# Designing a nanobody against a DUF952 protein

The target is a DUF952 domain-containing protein from Actinomycetes.

Target sequence: MRRKPRRRPTPTLSILMEPIFHIADRAAWRAAAASGLYAQSTRDQTLEEVGFIHCSYRHQLLDVAKNFYADVTTPLVLLTIAPELLDAPLVPEPPTEGAQPFPHIYGALNIGAVLTATPFVKDENGQFIFNE

Starting nanobody, numbered sequentially along the chain: QVQLQESGGGLVQAGGSLRLSCAASGRTFEYYRMGWFRQAPGKEREFVAAINRLSTIINYADSVKGRFTISRDNAKNTVYLQMNSLKPEDTAVYYCAARRSISYGESEEYWGQGTQVTVSS

Predicted starting complex, target first:
Amino acid sequence: MRRKPRRRPTPTLSILMEPIFHIADRAAWRAAAASGLYAQSTRDQTLEEVGFIHCSYRHQLLDVAKNFYADVTTPLVLLTIAPELLDAPLVPEPPTEGAQPFPHIYGALNIGAVLTATPFVKDENGQFIFNE
Amino acid sequence: QVQLQESGGGLVQAGGSLRLSCAASGRTFEYYRMGWFRQAPGKEREFVAAINRLSTIINYADSVKGRFTISRDNAKNTVYLQMNSLKPEDTAVYYCAARRSISYGESEEYWGQGTQVTVSS
Repeated sequence: MRRKPRRRPTPTLSILMEPIFHIADRAAWRAAAASGLYAQSTRDQTLEEVGFIHCSYRHQLLDVAKNFYADVTTPLVLLTIAPELLDAPLVPEPPTEGAQPFPHIYGALNIGAVLTATPFVKDENGQFIFNE
Repeated sequence: QVQLQESGGGLVQAGGSLRLSCAASGRTFEYYRMGWFRQAPGKEREFVAAINRLSTIINYADSVKGRFTISRDNAKNTVYLQMNSLKPEDTAVYYCAARRSISYGESEEYWGQGTQVTVSS
């Protein structure tokens, strides 16, 4: 069943949530930007297959990139996402009992929640670049 | 580790209804994407339905859309399959499955022992 879009309130001056991050295949992001919804999860797995979109907090991002994206040769983009603008529920969940939680989006990512989509590239030593 | 136990199978006339249940024990059920699969004699196991933790993503095989409904009750650690308008070709052993992504690209997967559904013409 397709969810109806909802109007989201404008964030107030007081407090904005820290952004979360998603490493996307560039071609998949470009297709989603045209359609209005992003429905991929980890690498080539879809939202439908996984049941949520895997994301990272800032302090987790480079470890995720190193551990799970080092062998990816297709162009990647880094999505910076405003949690307060998401249409779908955001649930922090650990991968195992006692592990640190990772942010999971339990539905498609509405494009309006994406603050930036920047090339996510490696330096000459093969290390991913992330400048805050 | 998750243990899954199906119930509610049986013999039913074509056009009838059955409700399958799958009770989970062990690890916290609510973290798992739950699904139903079936296997008829001499055929490969096939996907029937799946539902994620928050019931925000629900998928059905084309052959059961409009007739079967998957649901879950996280407080009772139970997933259900309501099967309406049953046909003889729905005859199979129905398996409950639980899947959870452990890390990027890796997952845990557990299966129940199955429950027989037989639809007579």

Every structure and outcome here reflects how a prediction model sees the interface, and none comes from an experiment.

## The CDR3 and CDR2 loops

Q: What do the nanobody mutations p.Arg99Ile and p.Gly105Ile do in round 1?

A: They are predicted to weaken binding, so the starting design remains the baseline. In the original CDR3, Arg99 has no stable target contact and Gly105 only grazes target Gln45. The variant cannot be placed reliably, and such sparse contacts do not explain the loss.

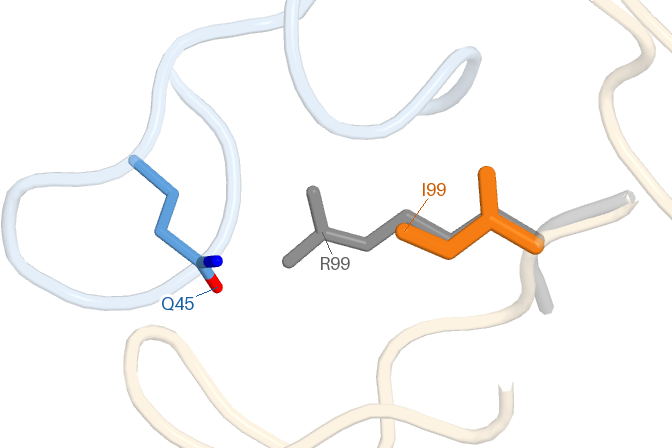
Mutation p.Arg99Ile overlaid on the baseline pose, with the old side chain gray, the new one orange and target Gln45 blue. Dashes in these pictures mark polar contacts in a single prediction; the discussion ignores those that don't recur across predictions.

Q: How does p.Ser101Gln, in CDR3, fare in round 2?

A: It scores below the baseline and is dropped. Ser101 hydrogen-bonds to target His54, whereas the glutamine variant has no dependable pose. A longer polar side chain may be unable to reproduce that bond's geometry.

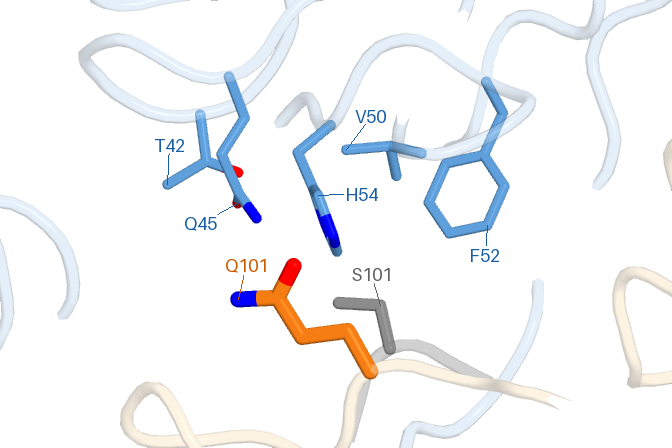
Mutation p.Ser101Gln overlaid on the baseline pose, with target Val50, Phe52 and His54.

Q: What follows from p.Leu54Pro and p.Tyr104Ile in round 3?

A: The modelled interface deteriorates, and the baseline stays. Leu54 in CDR2 rests against target Pro89 and Tyr106, while Tyr104 in CDR3 meets target Thr42, His54, Val64 and Phe68. The new contacts are uncertain. Proline may distort CDR2, or isoleucine may cover less surface than the aromatic ring.

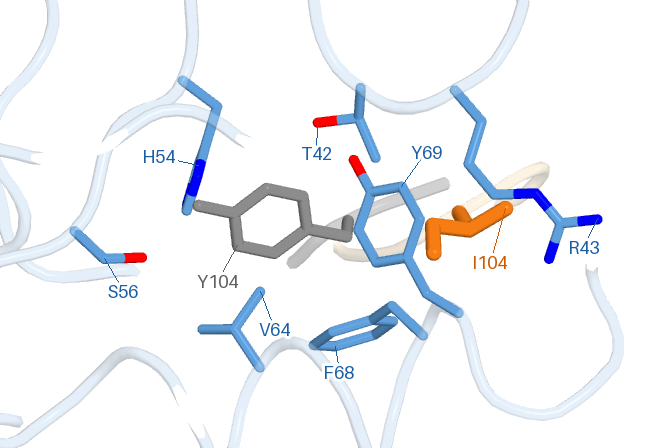
Mutation p.Tyr104Ile with target Thr42, His54, Val64 and Phe68.

Q: Round 4 puts p.Arg53Trp and p.Ile57Tyr into CDR2. What happens?

A: Predicted binding is weaker, so neither is kept. Arg53 forms a salt bridge with target Glu93 and lies against Tyr106, while Ile57 touches target Leu47 and Gly107. No clear pose emerges for the variant. Lost charge pairing and crowding by the larger rings are both plausible causes.

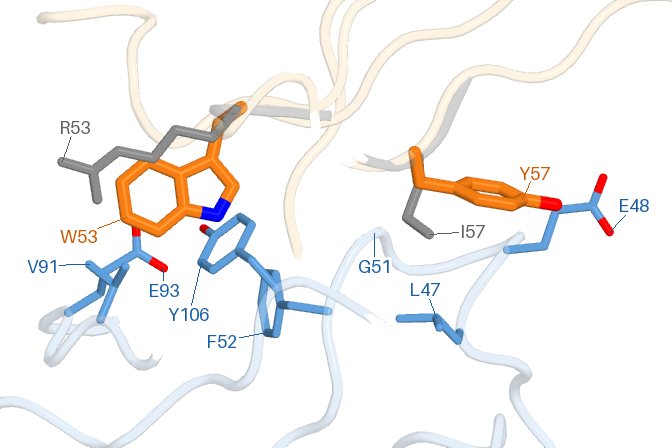
Mutations p.Arg53Trp and p.Ile57Tyr overlaid on the baseline pose, with target Leu47, Glu93 and Tyr106.

Q: How do p.Thr56Ile and p.Asn59Lys compare with the baseline in round 5?

A: The pair is inferior by the score and is set aside. In CDR2, Thr56 touches target Pro89 and hydrogen-bonds to the Tyr106 backbone, and Asn59 hydrogen-bonds to target Glu48. Isoleucine lacks threonine's hydroxyl, which may matter. Lysine could in principle pair with Glu48, but the variant's placement is too uncertain to tell.

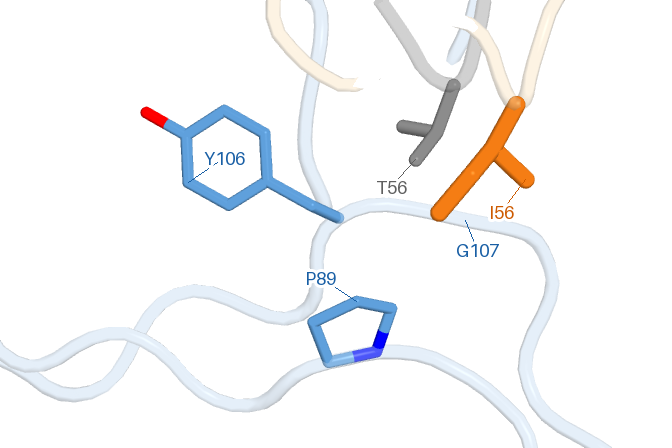
Mutation p.Thr56Ile with target Pro89, Tyr106 and Gly107.

Q: What about p.Leu54Ile with p.Ser103Pro in round 6?

A: This variant scores below the baseline, which stands. Leu54 contacts target Pro89 and Tyr106, and Ser103 contacts target Phe68, but their replacements cannot be located with confidence. Isoleucine's branching may fit poorly, or proline may constrain the CDR3 backbone.

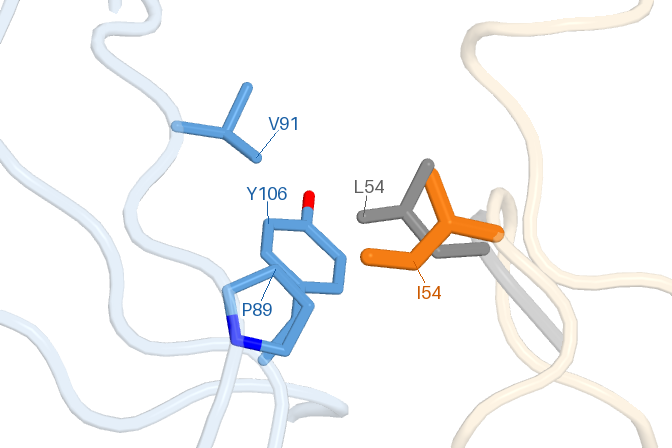
Mutation p.Leu54Ile with target Pro89, Val91 and Tyr106.

Q: What is the effect of p.Ile102Met and p.Tyr104Met in round 7?

A: Together they are predicted to weaken binding and are discarded. In CDR3, Ile102 only brushes target Pro95 and Thr96, while Tyr104 is well packed. The model settles on no arrangement for the variant. As in round 3, losing the tyrosine ring is a possible cause, though neither round isolates it.

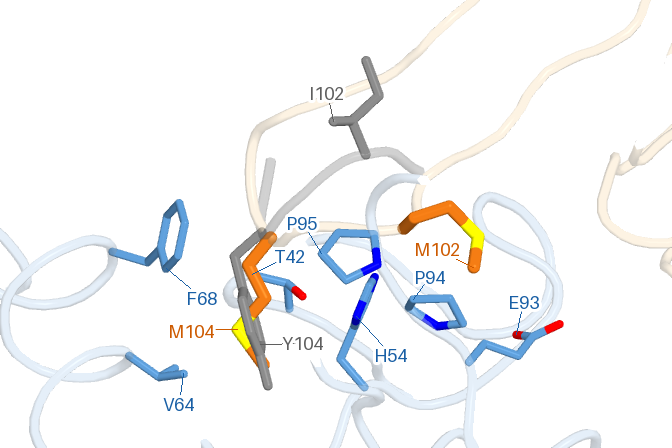
Mutations p.Ile102Met and p.Tyr104Met with target His54, Phe68 and Pro95.

Q: Where do p.Ile57Val and p.Ile102Trp lead in round 8?

A: The modelled interface improves, and this becomes the baseline. Trp102 lies against target Pro95 and Thr96, which isoleucine scarcely reaches. Val57 keeps contact with target Leu47 but gives up Gly107, and nanobody Arg33 gains a hydrogen bond to the target's Glu49 backbone. Aromatic rings often stack well on proline, so tryptophan may contribute, but the two mutations' effects cannot be separated.

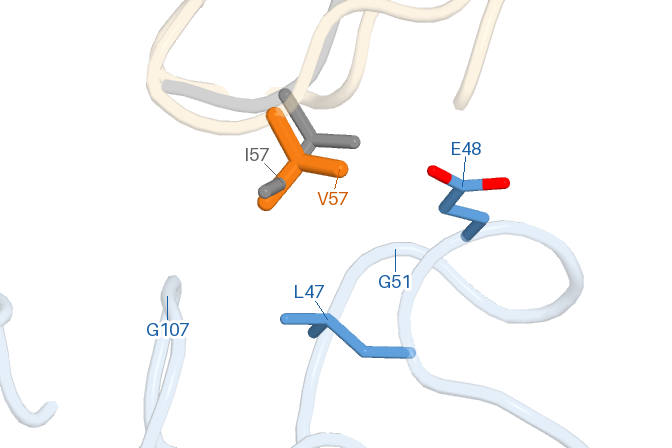
Mutation p.Ile57Val with target Leu47 and Gly107.

## Around target His54, Glu93 and Val50

Q: What do the CDR3 mutations p.Ser103Met and p.Glu106Val do in round 9?

A: Predicted binding is much stronger, and both join the baseline. Ser103, by this stage, touches target His54. Met103 reaches target His54, Phe68 and Phe102, and its backbone hydrogen-bonds to Thr42. Its flexible, nonpolar side chain probably suits this aromatic patch.

Nearby, nanobody Tyr104 gains a hydrogen bond to target Asp44 and contact with Gln45, which also hydrogen-bonds to the nanobody's Gly105 backbone. Nanobody position 106 makes no lasting target contact before or after.

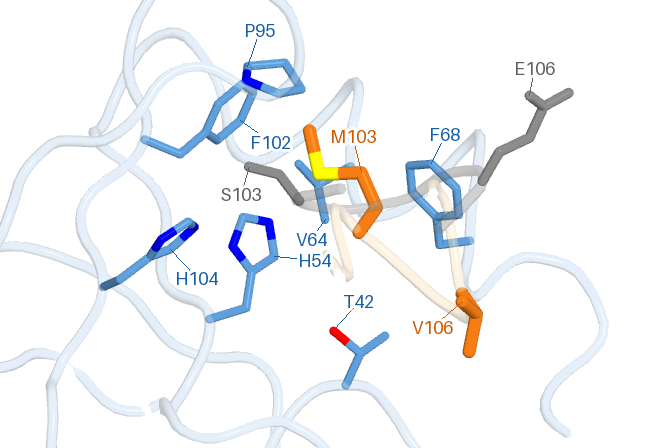
Mutations p.Ser103Met and p.Glu106Val with target Thr42, His54, Phe68 and Phe102.

Q: How does p.Arg53Asp, in CDR2, fare in round 10?

A: It scores far below the baseline and is rejected. Arginine's salt bridge to target Glu93 and contact with Tyr106 give way to an unresolved pose. Aspartate is shorter and negatively charged, so it probably loses the packing while repelling Glu93.

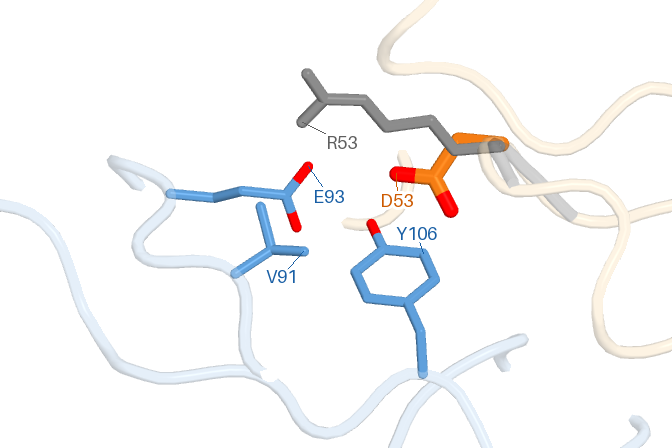
Mutation p.Arg53Asp overlaid on the baseline pose, with target Val91, Glu93 and Tyr106.

Q: What comes of p.Ser101Thr in round 11?

A: Predicted binding is essentially unchanged, so serine stays. In this baseline, Ser101 no longer bonds to target His54 and only skims Val50 and Phe52. Threonine, with its extra methyl group, packs against target Val50, and nanobody Asn59 regains its hydrogen bond to target Glu48. These additions apparently count for little.

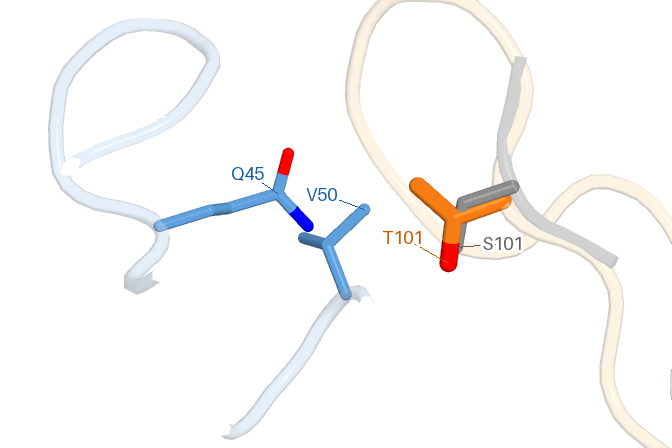
Mutation p.Ser101Thr with target Gln45 and Val50.

Q: Round 12 applies p.Met103Ser. What is the result?

A: The modelled interface deteriorates sharply, and methionine is retained. Serine touches target Pro95 in place of His54, Phe68 and Phe102. Nanobody Tyr104 trades its contacts with target Arg43 and Asp44 for His54 and Val64, and nanobody Asn52 loses touch with target Tyr106. Because Val106 is still present, this reversal isolates Met103, which appears both to fill the aromatic patch and to position its neighbour.

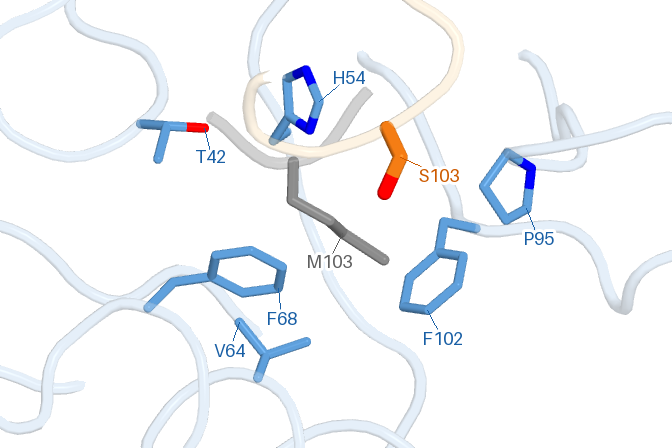
Mutation p.Met103Ser with target His54, Phe68, Pro95 and Phe102.

## Along the target helix from Leu47 to Val50

Q: What does p.Asn52Arg, in CDR2, do in round 13?

A: It is predicted to weaken binding greatly, leaving the baseline in place. Asn52 hydrogen-bonds to the backbone of target Gly51, just past the helix, and nestles against that residue and Tyr106. The variant has no trustworthy pose, but arginine is plausibly too long for so close an approach.

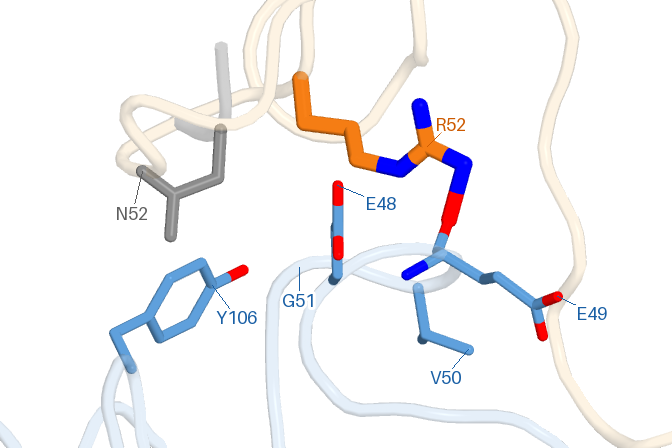
Mutation p.Asn52Arg with target Glu48, Gly51 and Tyr106.

Q: How does p.Ser101Phe compare in round 14?

A: It is superior by the score and enters the baseline. Where serine makes only glancing contact, Phe101 presses against target Glu49 and Val50. Nanobody Arg33 also gains packing with target Val50, as does nanobody Tyr104 with target Asp44. A broad nonpolar ring may cover the helix in a way that small threonine or polar glutamine cannot, although the glutamine result comes from a different baseline.

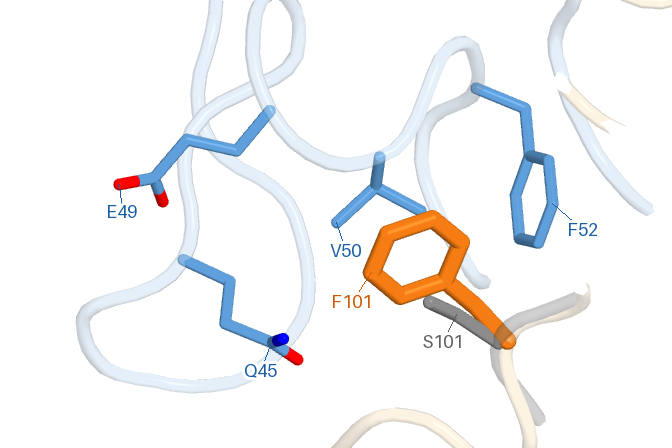
Mutation p.Ser101Phe with target Glu49, Val50 and Phe52.

Q: What happens with p.Arg27Gly and p.Val57Ala in round 15?

A: Predicted binding is weaker, and neither is adopted. Arg27 in CDR1 forms a salt bridge with target Glu97, and Val57 touches target Leu47. Neither smaller replacement holds a target contact, and nanobody Tyr104 loses its packing against target Asp44. Either truncation, or both, could be responsible.

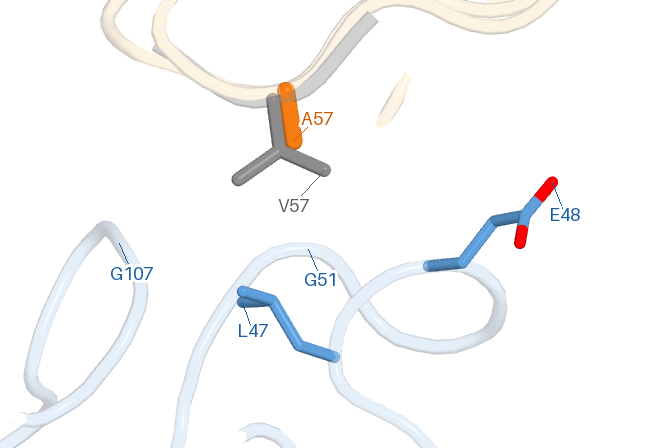
Mutation p.Val57Ala with target Leu47 and Glu48.

## The whole interface

The best design is that of round 14, which scores far above the start and has a confidently predicted interface. It carries p.Ile57Val, p.Ser101Phe, p.Ile102Trp, p.Ser103Met and p.Glu106Val.

Final sequence: QVQLQESGGGLVQAGGSLRLSCAASGRTFEYYRMGWFRQAPGKEREFVAAINRLSTVINYADSVKGRFTISRDNAKNTVYLQMNSLKPEDTAVYYCAARRFWMYGVSEEYWGQGTQVTVSS

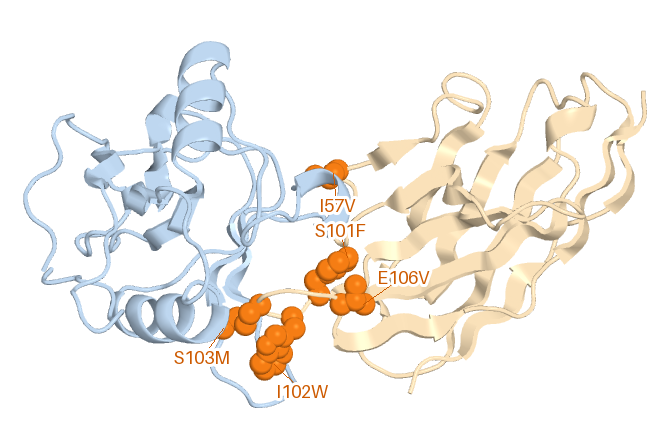
The final complex, with the target pale blue, the nanobody pale orange and the side chains that differ from the start as orange spheres.

The predictions favor large nonpolar side chains in CDR3. The clearest cases are Met103, against target His54, Phe68 and Phe102, and Phe101, against target Glu49 and Val50. Trp102 on target Pro95 and Thr96, and Tyr104 along the target loop from Thr42 to Gln45, also appear useful, though their evidence comes from paired mutations.

In CDR2, the predictions favor a compact hydrogen-bonding residue at 52, facing target Gly51, and a positive charge at 53, facing target Glu93. More tentatively, they support keeping nanobody Leu54 and Val57 for nonpolar packing, Thr56 for its hydroxyl, and Arg27 in CDR1 for its salt bridge. Nanobody Arg33 and Arg100 bond to the target backbone in the model but remain untested.

The changes most clearly disfavored are a negative charge at 53, a long arginine at 52 and a small serine at 103. Variants that put proline at 54 or 103, or remove the ring at 104, also score lower, always alongside a second mutation.